A minibinder against a Methanomicrobiales 4Fe-4S ferredoxin-type domain-containing protein

The starting design was a 63-residue minibinder that laid its first strand alongside a strand of the target, a 4Fe-4S ferredoxin-type domain-containing protein from Methanomicrobiales. All structures and effects on binding described here came from computed models of the complex, not from measurement.

Target sequence: MKIPEEAIKKALELGADVAGFVPAKKMIGCPSELSAGPQGFSNSKGSFLVLGLYHDPEKPEMDWWEEKSSTPGDRILHRITTEISRWLGEVHGIDAHDIPYQIHDGGIYLKDAAVLAGLGKIGKNNLVIVPGFGPKVRFRALWADLEVPEPGIIKEFLFCEKCSRICHRKCPMDAFPNDSYSRERCLKRIDLDKSLAAETARNTGKGTLVDHCRTCELVCPMGR

Starting design: MYFAFRFRDKKDFEDYIEFLIKKYKAKKEGDGYAFEDDGNRYYFEFISNSKGLYLIIFDVKKL

Predicted complex (target, then binder):
């Protein structure tokens, strides 16, 4: 069994729902970098293993942000990336390390990475649509000094061309003016979510838990 | 190139396999299926068991 296949199988055994490799050089000039500029971790050598974890709407607490700026779902993914990075080094002598979730902490453009790793395509809600899960997947990555073949992108198709775009209509911040995602408008809701959570924490004496907006994700008919 | 999907629902798993085979006219090859598209050769296998494991593994190569 080739090392990339072993690593993917191990990620799934450890609890990831999807996993795929992308050559690190393919992240150079990815759509998000072209629009937002270069940030975070950059290396033209090696590859990223991208992991995805389904966030079941019936278990919303997996996606609640805690005081350490993480969610239960992110901690599961972080454990998996850490274990695989250690295994690559110890068993195969391959230099590898976890990639932080946030790009400003040294991360990568995870949505672009997931698409380039063959895990899905960007829908009209600006989220990665994954077969079987729709837009309800969160991602994390590790970097490895491991060469992988050039990516082939899965051509499963999104129904967005035939969709009434309920995600746009239901957005509480009207963050899709002219059918284009406005990060600025979406961030205003993200800030409100934090303010409401901080007020709740003061009133109850409990730690802060932020339940960020998932409206465009949850109303999407793709994947159940 | 290698990537994989784990499905938590048997119907979603079966529907995605059927989609791949019909959409891309995939042909049985070894323990899986293969098709060519956009200058690439896609090979995939699928695994399931009584414990609820539903897994599709891809190996993709440029032609």
């Amino acid at each position: 069994m080739k090392i990339p296949e072993e690593a993917i199988k191990k990620a799934l055994e450890l609890g990831a729902d999807v996993a795929g490799f992308v050559p690190a050089k393919k992240m150079i000039g990815c759509p998000s970098e072209l629009s937002a500029g270069p940030q975070g971790f950059s290396n033209s050598k090696g590859s990223f293993l991208v992991l995805g974890l389904y966030h079941d709407p019936e278990k919303p607490e997996m996606d609640w942000w805690e005081e350490k700026s993480s969610t239960p779902g992110d901690r599961i993914l972080h454990r998996i990336t850490t274990e695989i990075s250690r295994w690559l080094g110890e068993v195969h002598g391959i230099d590898a390390h976890d990639i932080p979730y946030q790009i400003h902490d040294g991360g990568i453009y995870l949505k672009d990475a997931a698409v380039l790793a063959g895990l899905g395509k960007i829908g009209k809600n600006n989220l990665v649509i994954v077969p079987g899960f729709g837009p309800k997947v969160r991602f994390r990555a590790l970097w490895a000094d491991l060469e992988v073949p050039e990516p082939g992108i899965i051509k499963e198709f999104l129904f967005c061309e035939k969709c009434s775009r309920i995600c746009h209509r239901k957005c509480p911040m009207d963050a899709f003016p002219n059918d284009s995602y406005s990060r600025e408008r979406c961030l205003k809701r993200i800030d409100l979510d934090k303010s409401l959570a901080a007020e709740t924490a003061r009133n109850t004496g409990k730690g802060t838990l932020v339940d960020h907006c998932r409206t465009c994700e949850l109303v999407c008919p793709m994947g159940r | 190139m290698y990537f994989a999907f784990r499905f938590r629902d048997k119907k979603d798993f079966e529907d995605y396999i059927e989609f791949l085979i019909k959409k891309y006219k995939a042909k049985k090859e070894g323990d899986g299926y293969a098709f060519e598209d956009d200058g690439n050769r896609y090979y995939f296998e699928f695994i399931s068991n009584s414990k609820g494991l539903y897994l599709i593994i891809f190996d993709v190569k440029k032609l």

Binder A4 and R6 made backbone hydrogen bonds with target A19 and D17, respectively, and binder R6 and R8 both formed salt bridges with that aspartate. Binder F3 rested against target G118 and I154, while binder F5 sat among target V18, L119, V130 and P131. From the binder's helix, Y16 also reached target P131. Binder F19, Y24, D37, D38, Y42 and F58 lined a long target loop, along the stretch from E150 to E156. Each replacement was made on the best design so far and compared with it.

The replacement D38Q, in a binder loop, was predicted to weaken binding. The aspartate had lain against target K155 and formed a salt bridge with it. With glutamine, the model could not place the binder reliably, so there were no new contacts to inspect. Losing the negative charge beside the lysine was a plausible cause, and D38 was kept.

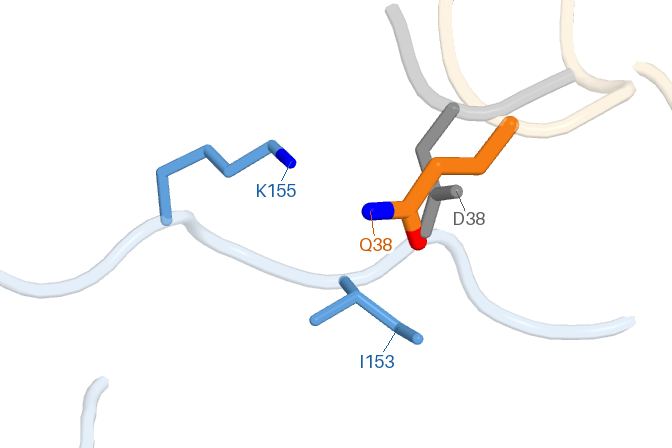
Binder D38Q with target I153 and K155, showing the old side chain in gray, the new one in orange and the target residues in blue. Only one of the repeated predictions is pictured each time, with dashes for its possible hydrogen bonds; the text follows the consensus of the predictions, so the two can differ.

A4V, in the first strand, made the binder less likely to bind, by the model. Alanine had paired with target A19 through its backbone, and the valine design had no dependable docked position. Valine generally suits strands and can make the same backbone bonds, which suggested that its extra bulk was the difficulty. The starting design stayed in place.

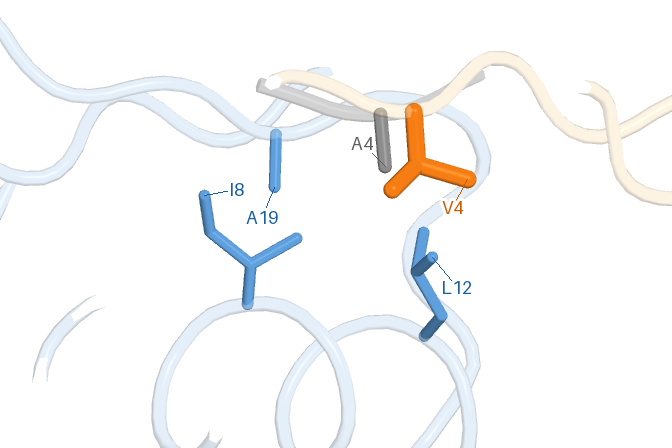
Binder A4V beside target I8, L12 and A19.

With N40M, in the binder's fourth strand, predicted binding was about the same. Asparagine had only grazed target G152, and methionine brushed target E150, P151 and G152 just as lightly. Elsewhere, binder M1 gained contact with target P149, while binder K62 lost target E150. Neither side chain seemed to engage the loop enough to matter, and the replacement was not carried forward.

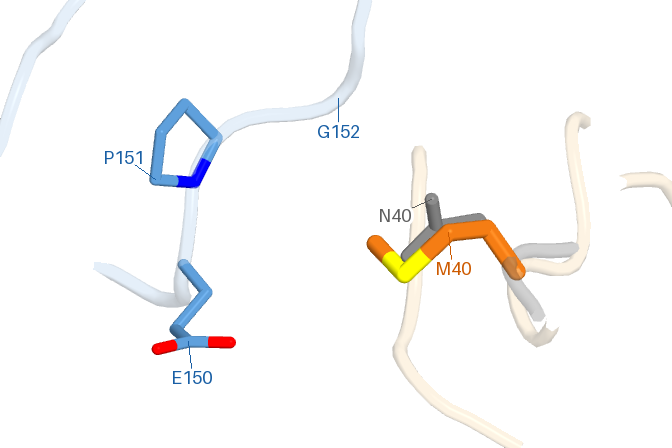
Binder N40M near target E150, P151 and G152.

Weaker binding was predicted for F7D, in the loop after the binder's first strand. The phenylalanine ring had covered target P131 and G132, whereas the aspartate design gave no trustworthy complex. Proline and glycine offer no charge to balance a carboxylate, so this surface probably suited a nonpolar ring better. F7 was retained.

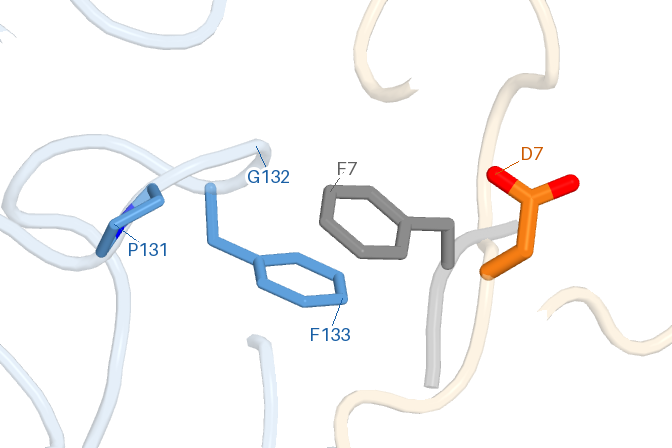
Binder F7D with target P131, G132 and F133.

The design carrying R6F, in the first strand, was less likely to bind, by the model. Besides pairing with the backbone of target D17, the arginine had formed a salt bridge with its side chain and hydrogen bonds to the backbone of target G15 and A16. Placement of the new binder was uncertain. A phenyl ring supplies neither charge nor hydrogen-bond donors, a likely drawback at such a polar site, and the replacement was dropped.

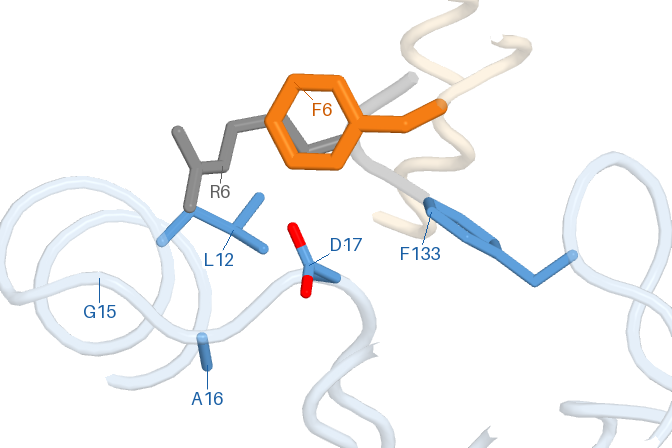
Binder R6F among target L12, G15, A16, D17 and F133.

A4I was predicted to weaken binding relative to the starting design. The model did not settle on an arrangement, leaving it unclear whether the backbone pairing of binder position 4 with target A19 survived. Like valine, isoleucine branches close to the backbone and may have crowded the neighboring target helix. Alanine stayed.

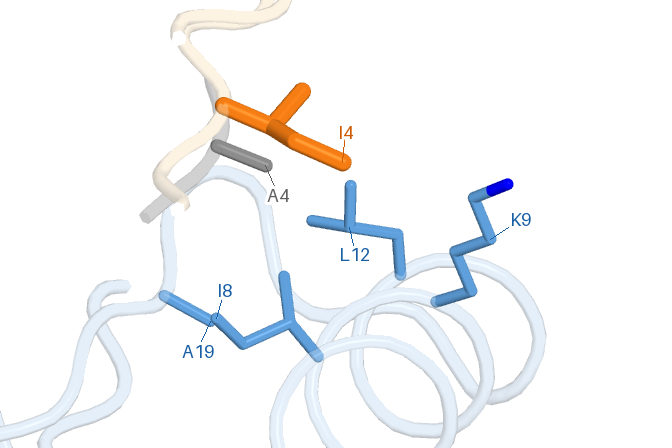
Binder A4I beside target I8, K9, L12 and A19.

A polar replacement at the same binder position, A4N, lowered the modelled likelihood of binding. Here too, a complex paired at target A19 gave way to one too uncertain to interpret. Valine, isoleucine and asparagine differ in chemistry but are all larger than alanine, so limited room was the simplest inference. The starting design remained the best design so far.

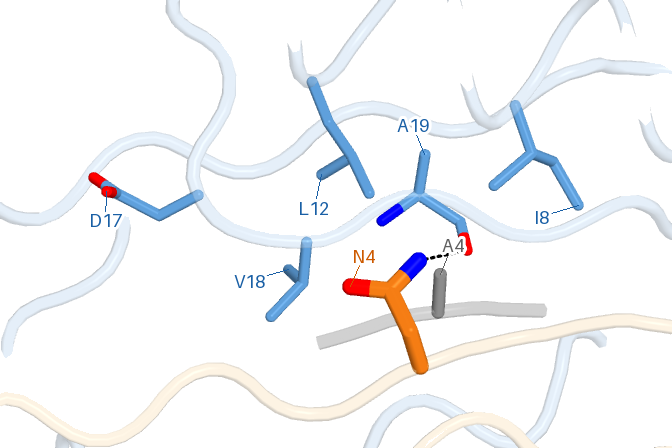
Binder A4N with target I8, L12, D17, V18 and A19.

F3I, in the binder's first strand, was predicted to strengthen binding greatly. Phenylalanine had touched target G118 and I154; isoleucine kept G118 and met P151 instead of I154. Binder M1, Y2 and D38 lost close contact with target P151, K2 and K155, respectively. A compact, strand-favoring side chain may have fitted better between the target's loops, although the contacts alone did not explain the size of the gain. This became the best design so far.

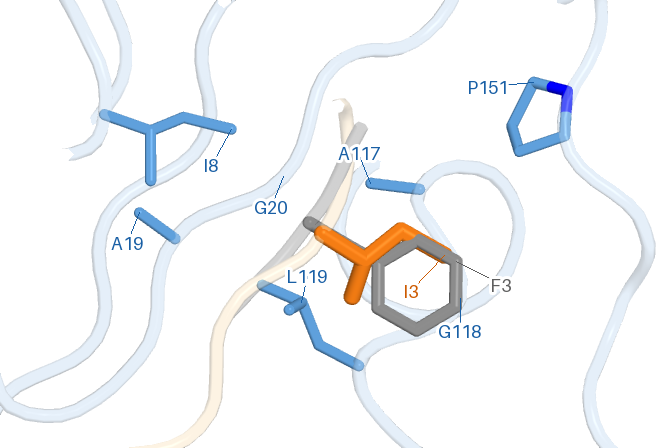
Binder F3I among target I8, A19, G20, A117, G118, L119 and P151.

Y54W, in the binder's fifth strand, left the design far less likely to bind, by the model. Neither ring made consistent contact with the target. Elsewhere, binder R6 lost its hydrogen bond to target G15 and binder D12 came away from target G132, while binder M1 regained target P151. Direct contacts did not account for the result, but the larger ring may have disturbed the binder's own fold. The tyrosine was kept.

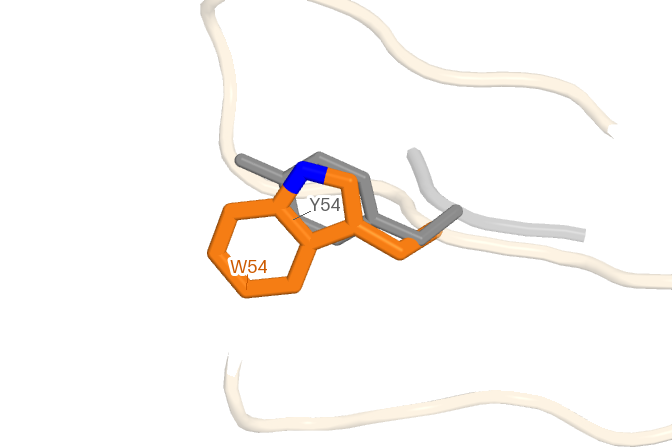
Binder Y54W, with no target residue close enough to be drawn.

Much weaker binding was predicted for Y16M, in the binder's helix. Tyrosine had leaned on target P131, and methionine preserved that contact while also reaching target F157. Binder K62 gained a salt bridge with target E150, but binder Y24 lost its hydrogen bond to the backbone of target K155. Aromatic rings stack well against proline, and a flexible chain was perhaps a poor substitute despite its added reach. The F3I design remained the best design so far.

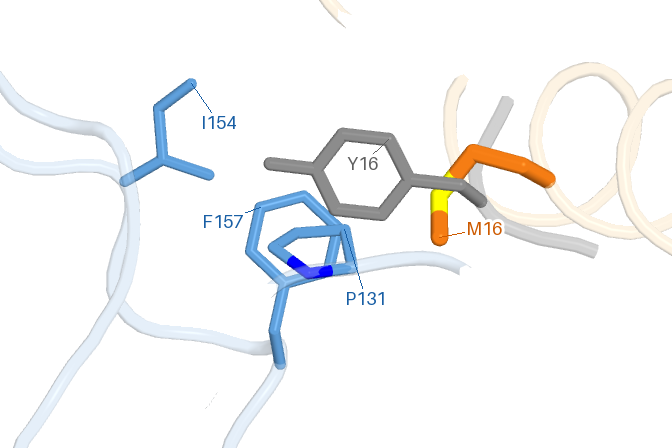
Binder Y16M with target P131, I154 and F157.

R6K, in the first strand, made the binder more likely to bind, by the model. In the best design so far, arginine had hydrogen-bonded to the backbone of target L12, G15 and A16 and formed a salt bridge with target D17. Lysine kept only the bond to L12 and the backbone pairing with D17, and binder L55 lost touch with target L12. These losses did not explain the improvement. Taken with R6F, the result suggested that a flexible, positively charged donor suited the site. R6K was carried forward with F3I.

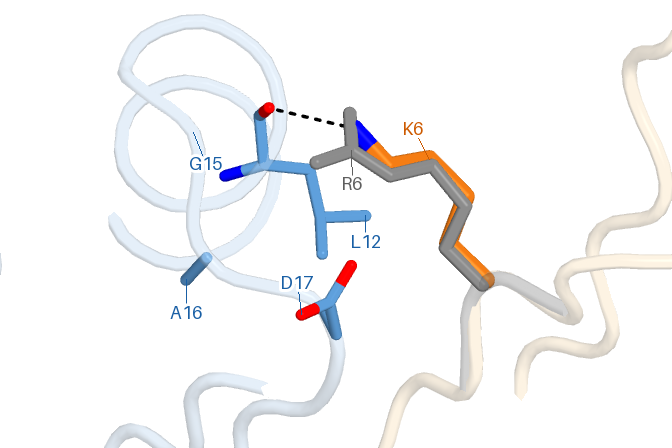
Binder R6K beside target L12, G15, A16 and D17.

The helix replacement F19N was predicted to weaken binding sharply. The binder's phenylalanine had lain across target E156 and F157, but asparagine found no lasting partner. Contacts at the binder's N-terminus also rearranged, with Y2 losing a backbone hydrogen bond to target F21. The short polar side chain probably removed a nonpolar support for the target's long loop, and F19 was retained.

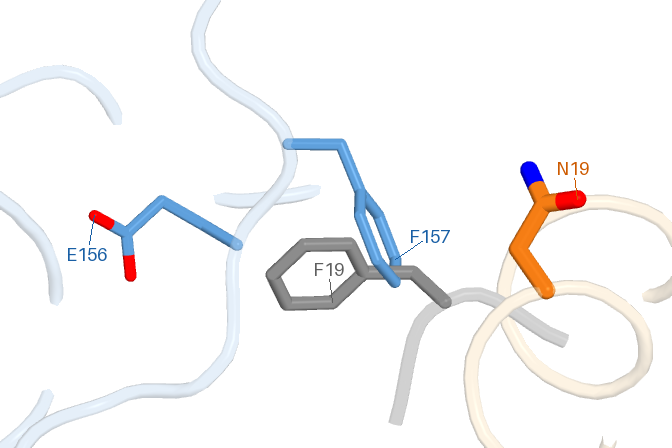
Binder F19N with target E156 and F157.

Stronger binding was predicted for Y42F, in the binder's fourth strand. Tyrosine had by now been touching target G152 and hydrogen-bonding to its backbone. Phenylalanine gave up that bond and lay along target G152, I153 and I154. Binder M1 also moved from target E5 and I8 to P4, F21 and V148. Removing the hydroxyl may have let the ring settle against the loop's nonpolar stretch. Y42F joined F3I and R6K in the best design so far.

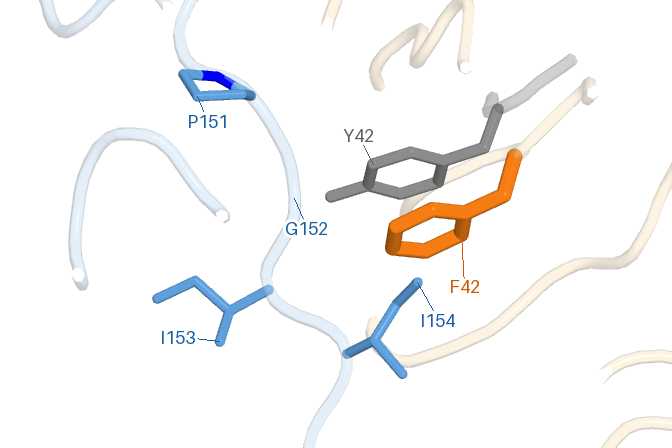
Binder Y42F alongside target P151, G152, I153 and I154.

Y2A, near the start of the binder's first strand, left the modelled likelihood of binding essentially unchanged. Tyrosine had rested against target K2 and E5, while alanine only skimmed target I8, G20 and F21. The ring's contacts had come and gone in earlier designs and apparently contributed little. With no clear gain, the replacement was not adopted.

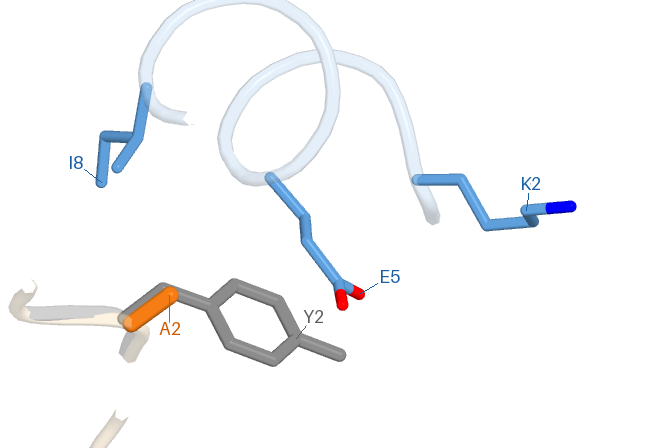
Binder Y2A near target K2, E5 and I8.

With Y16N in its helix, the binder was much less likely to bind, by the model. Asparagine lost the tyrosine's contact with target P131 and made no stable one of its own. The binder shifted on the target, its M1 leaving target P4, F21 and V148 for G152. Since methionine had also fared poorly here, the tyrosine ring seemed to help seat the helix. Y16 stayed.

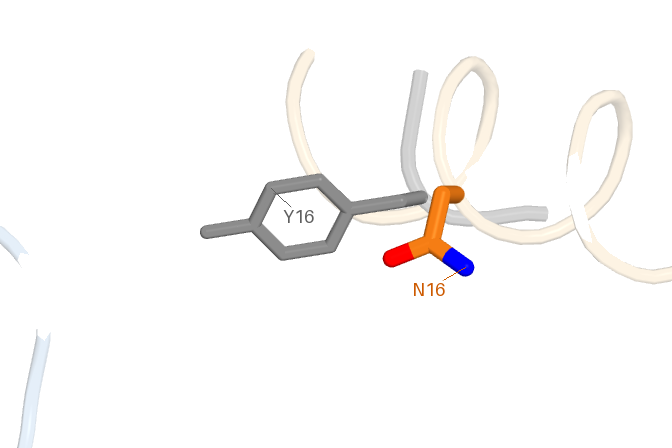
Binder Y16N, with the old binder laid onto the new pose and no target residue close enough to be drawn.

F42N, in the binder's fourth strand, was predicted to weaken binding. Where phenylalanine had spanned target G152, I153 and I154, asparagine reached only I153, and binder M1 returned to target E5 and I8. Phenylalanine had now outperformed both tyrosine and asparagine, which pointed to a preference for a large, wholly nonpolar side chain. F42 was kept.

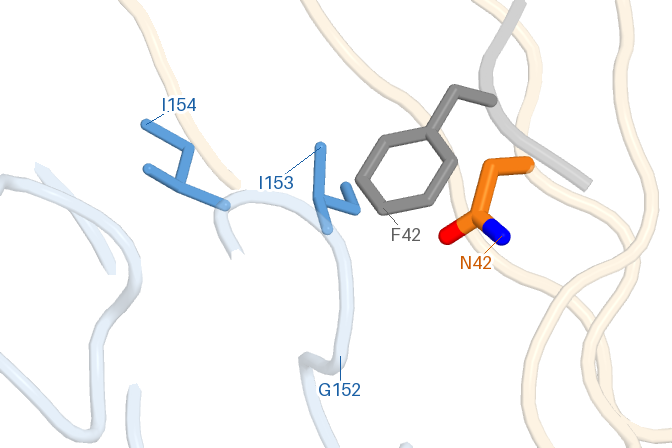
Binder F42N with target G152, I153 and I154.

The model rated L20T, in the binder's helix, far less likely to bind. Leucine had pressed against target I154, and threonine held no regular contact with the target. Binder R8 also lost its salt bridge with target D17, although binder K6 gained a hydrogen bond to target A16. Threonine is shorter, more polar and less suited to helices, so it may have loosened both the interface and the binder's core. It was not carried forward.

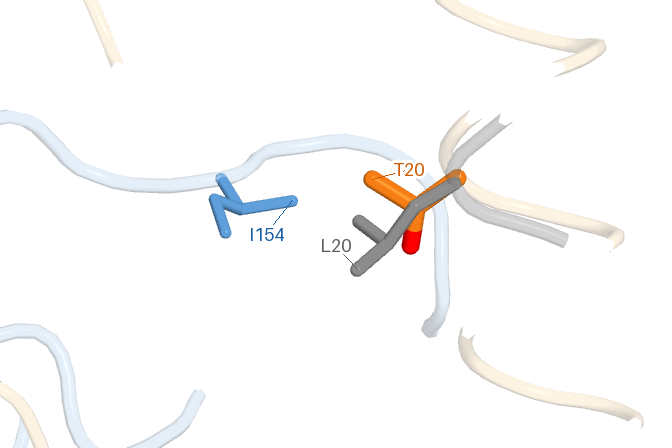
Binder L20T beside target I154.

The best design overall combined F3I, R6K and Y42F. Its interface was predicted with confidence, and by the model it was far more likely to bind than the starting design.

Final design: MYIAFKFRDKKDFEDYIEFLIKKYKAKKEGDGYAFEDDGNRFYFEFISNSKGLYLIIFDVKKL

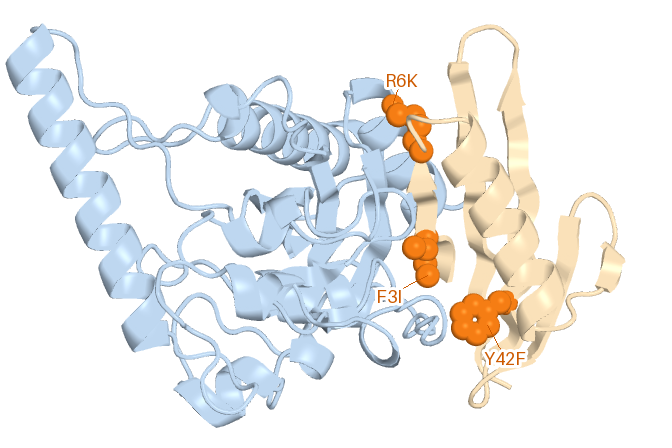
The whole final complex, with the target in pale blue, the binder in pale orange and the side chains changed by F3I, R6K and Y42F as orange spheres.

The predictions favored a binder strand paired with target D17 and A19, carrying isoleucine at position 3 against target G118 and P151, a small alanine at position 4, and a positive side chain at position 6, with lysine ahead of arginine. They also favored large aromatic or aliphatic residues against the target's loops: binder F7 and Y16 at target G132 and P131, binder F19 at target E156 and F157, and binder L20 and F42 around target I154. Binder D38 was preferred to glutamine opposite target K155. The nonpolar contacts of binder F5 and the salt bridges from binder R8 to target D17, D9 and D12 to target R224, and K23 to target E156 appeared in the final model but were not tested directly.

Binder positions 2 and 40 tolerated the replacements tried. The predictions argued against enlarging binder A4, putting a ring at position 6, trading the large side chains at 7, 16, 19, 20 or 42 for short polar ones, exchanging Y16 for methionine, or placing tryptophan at binder position 54, even though it lay away from the interface.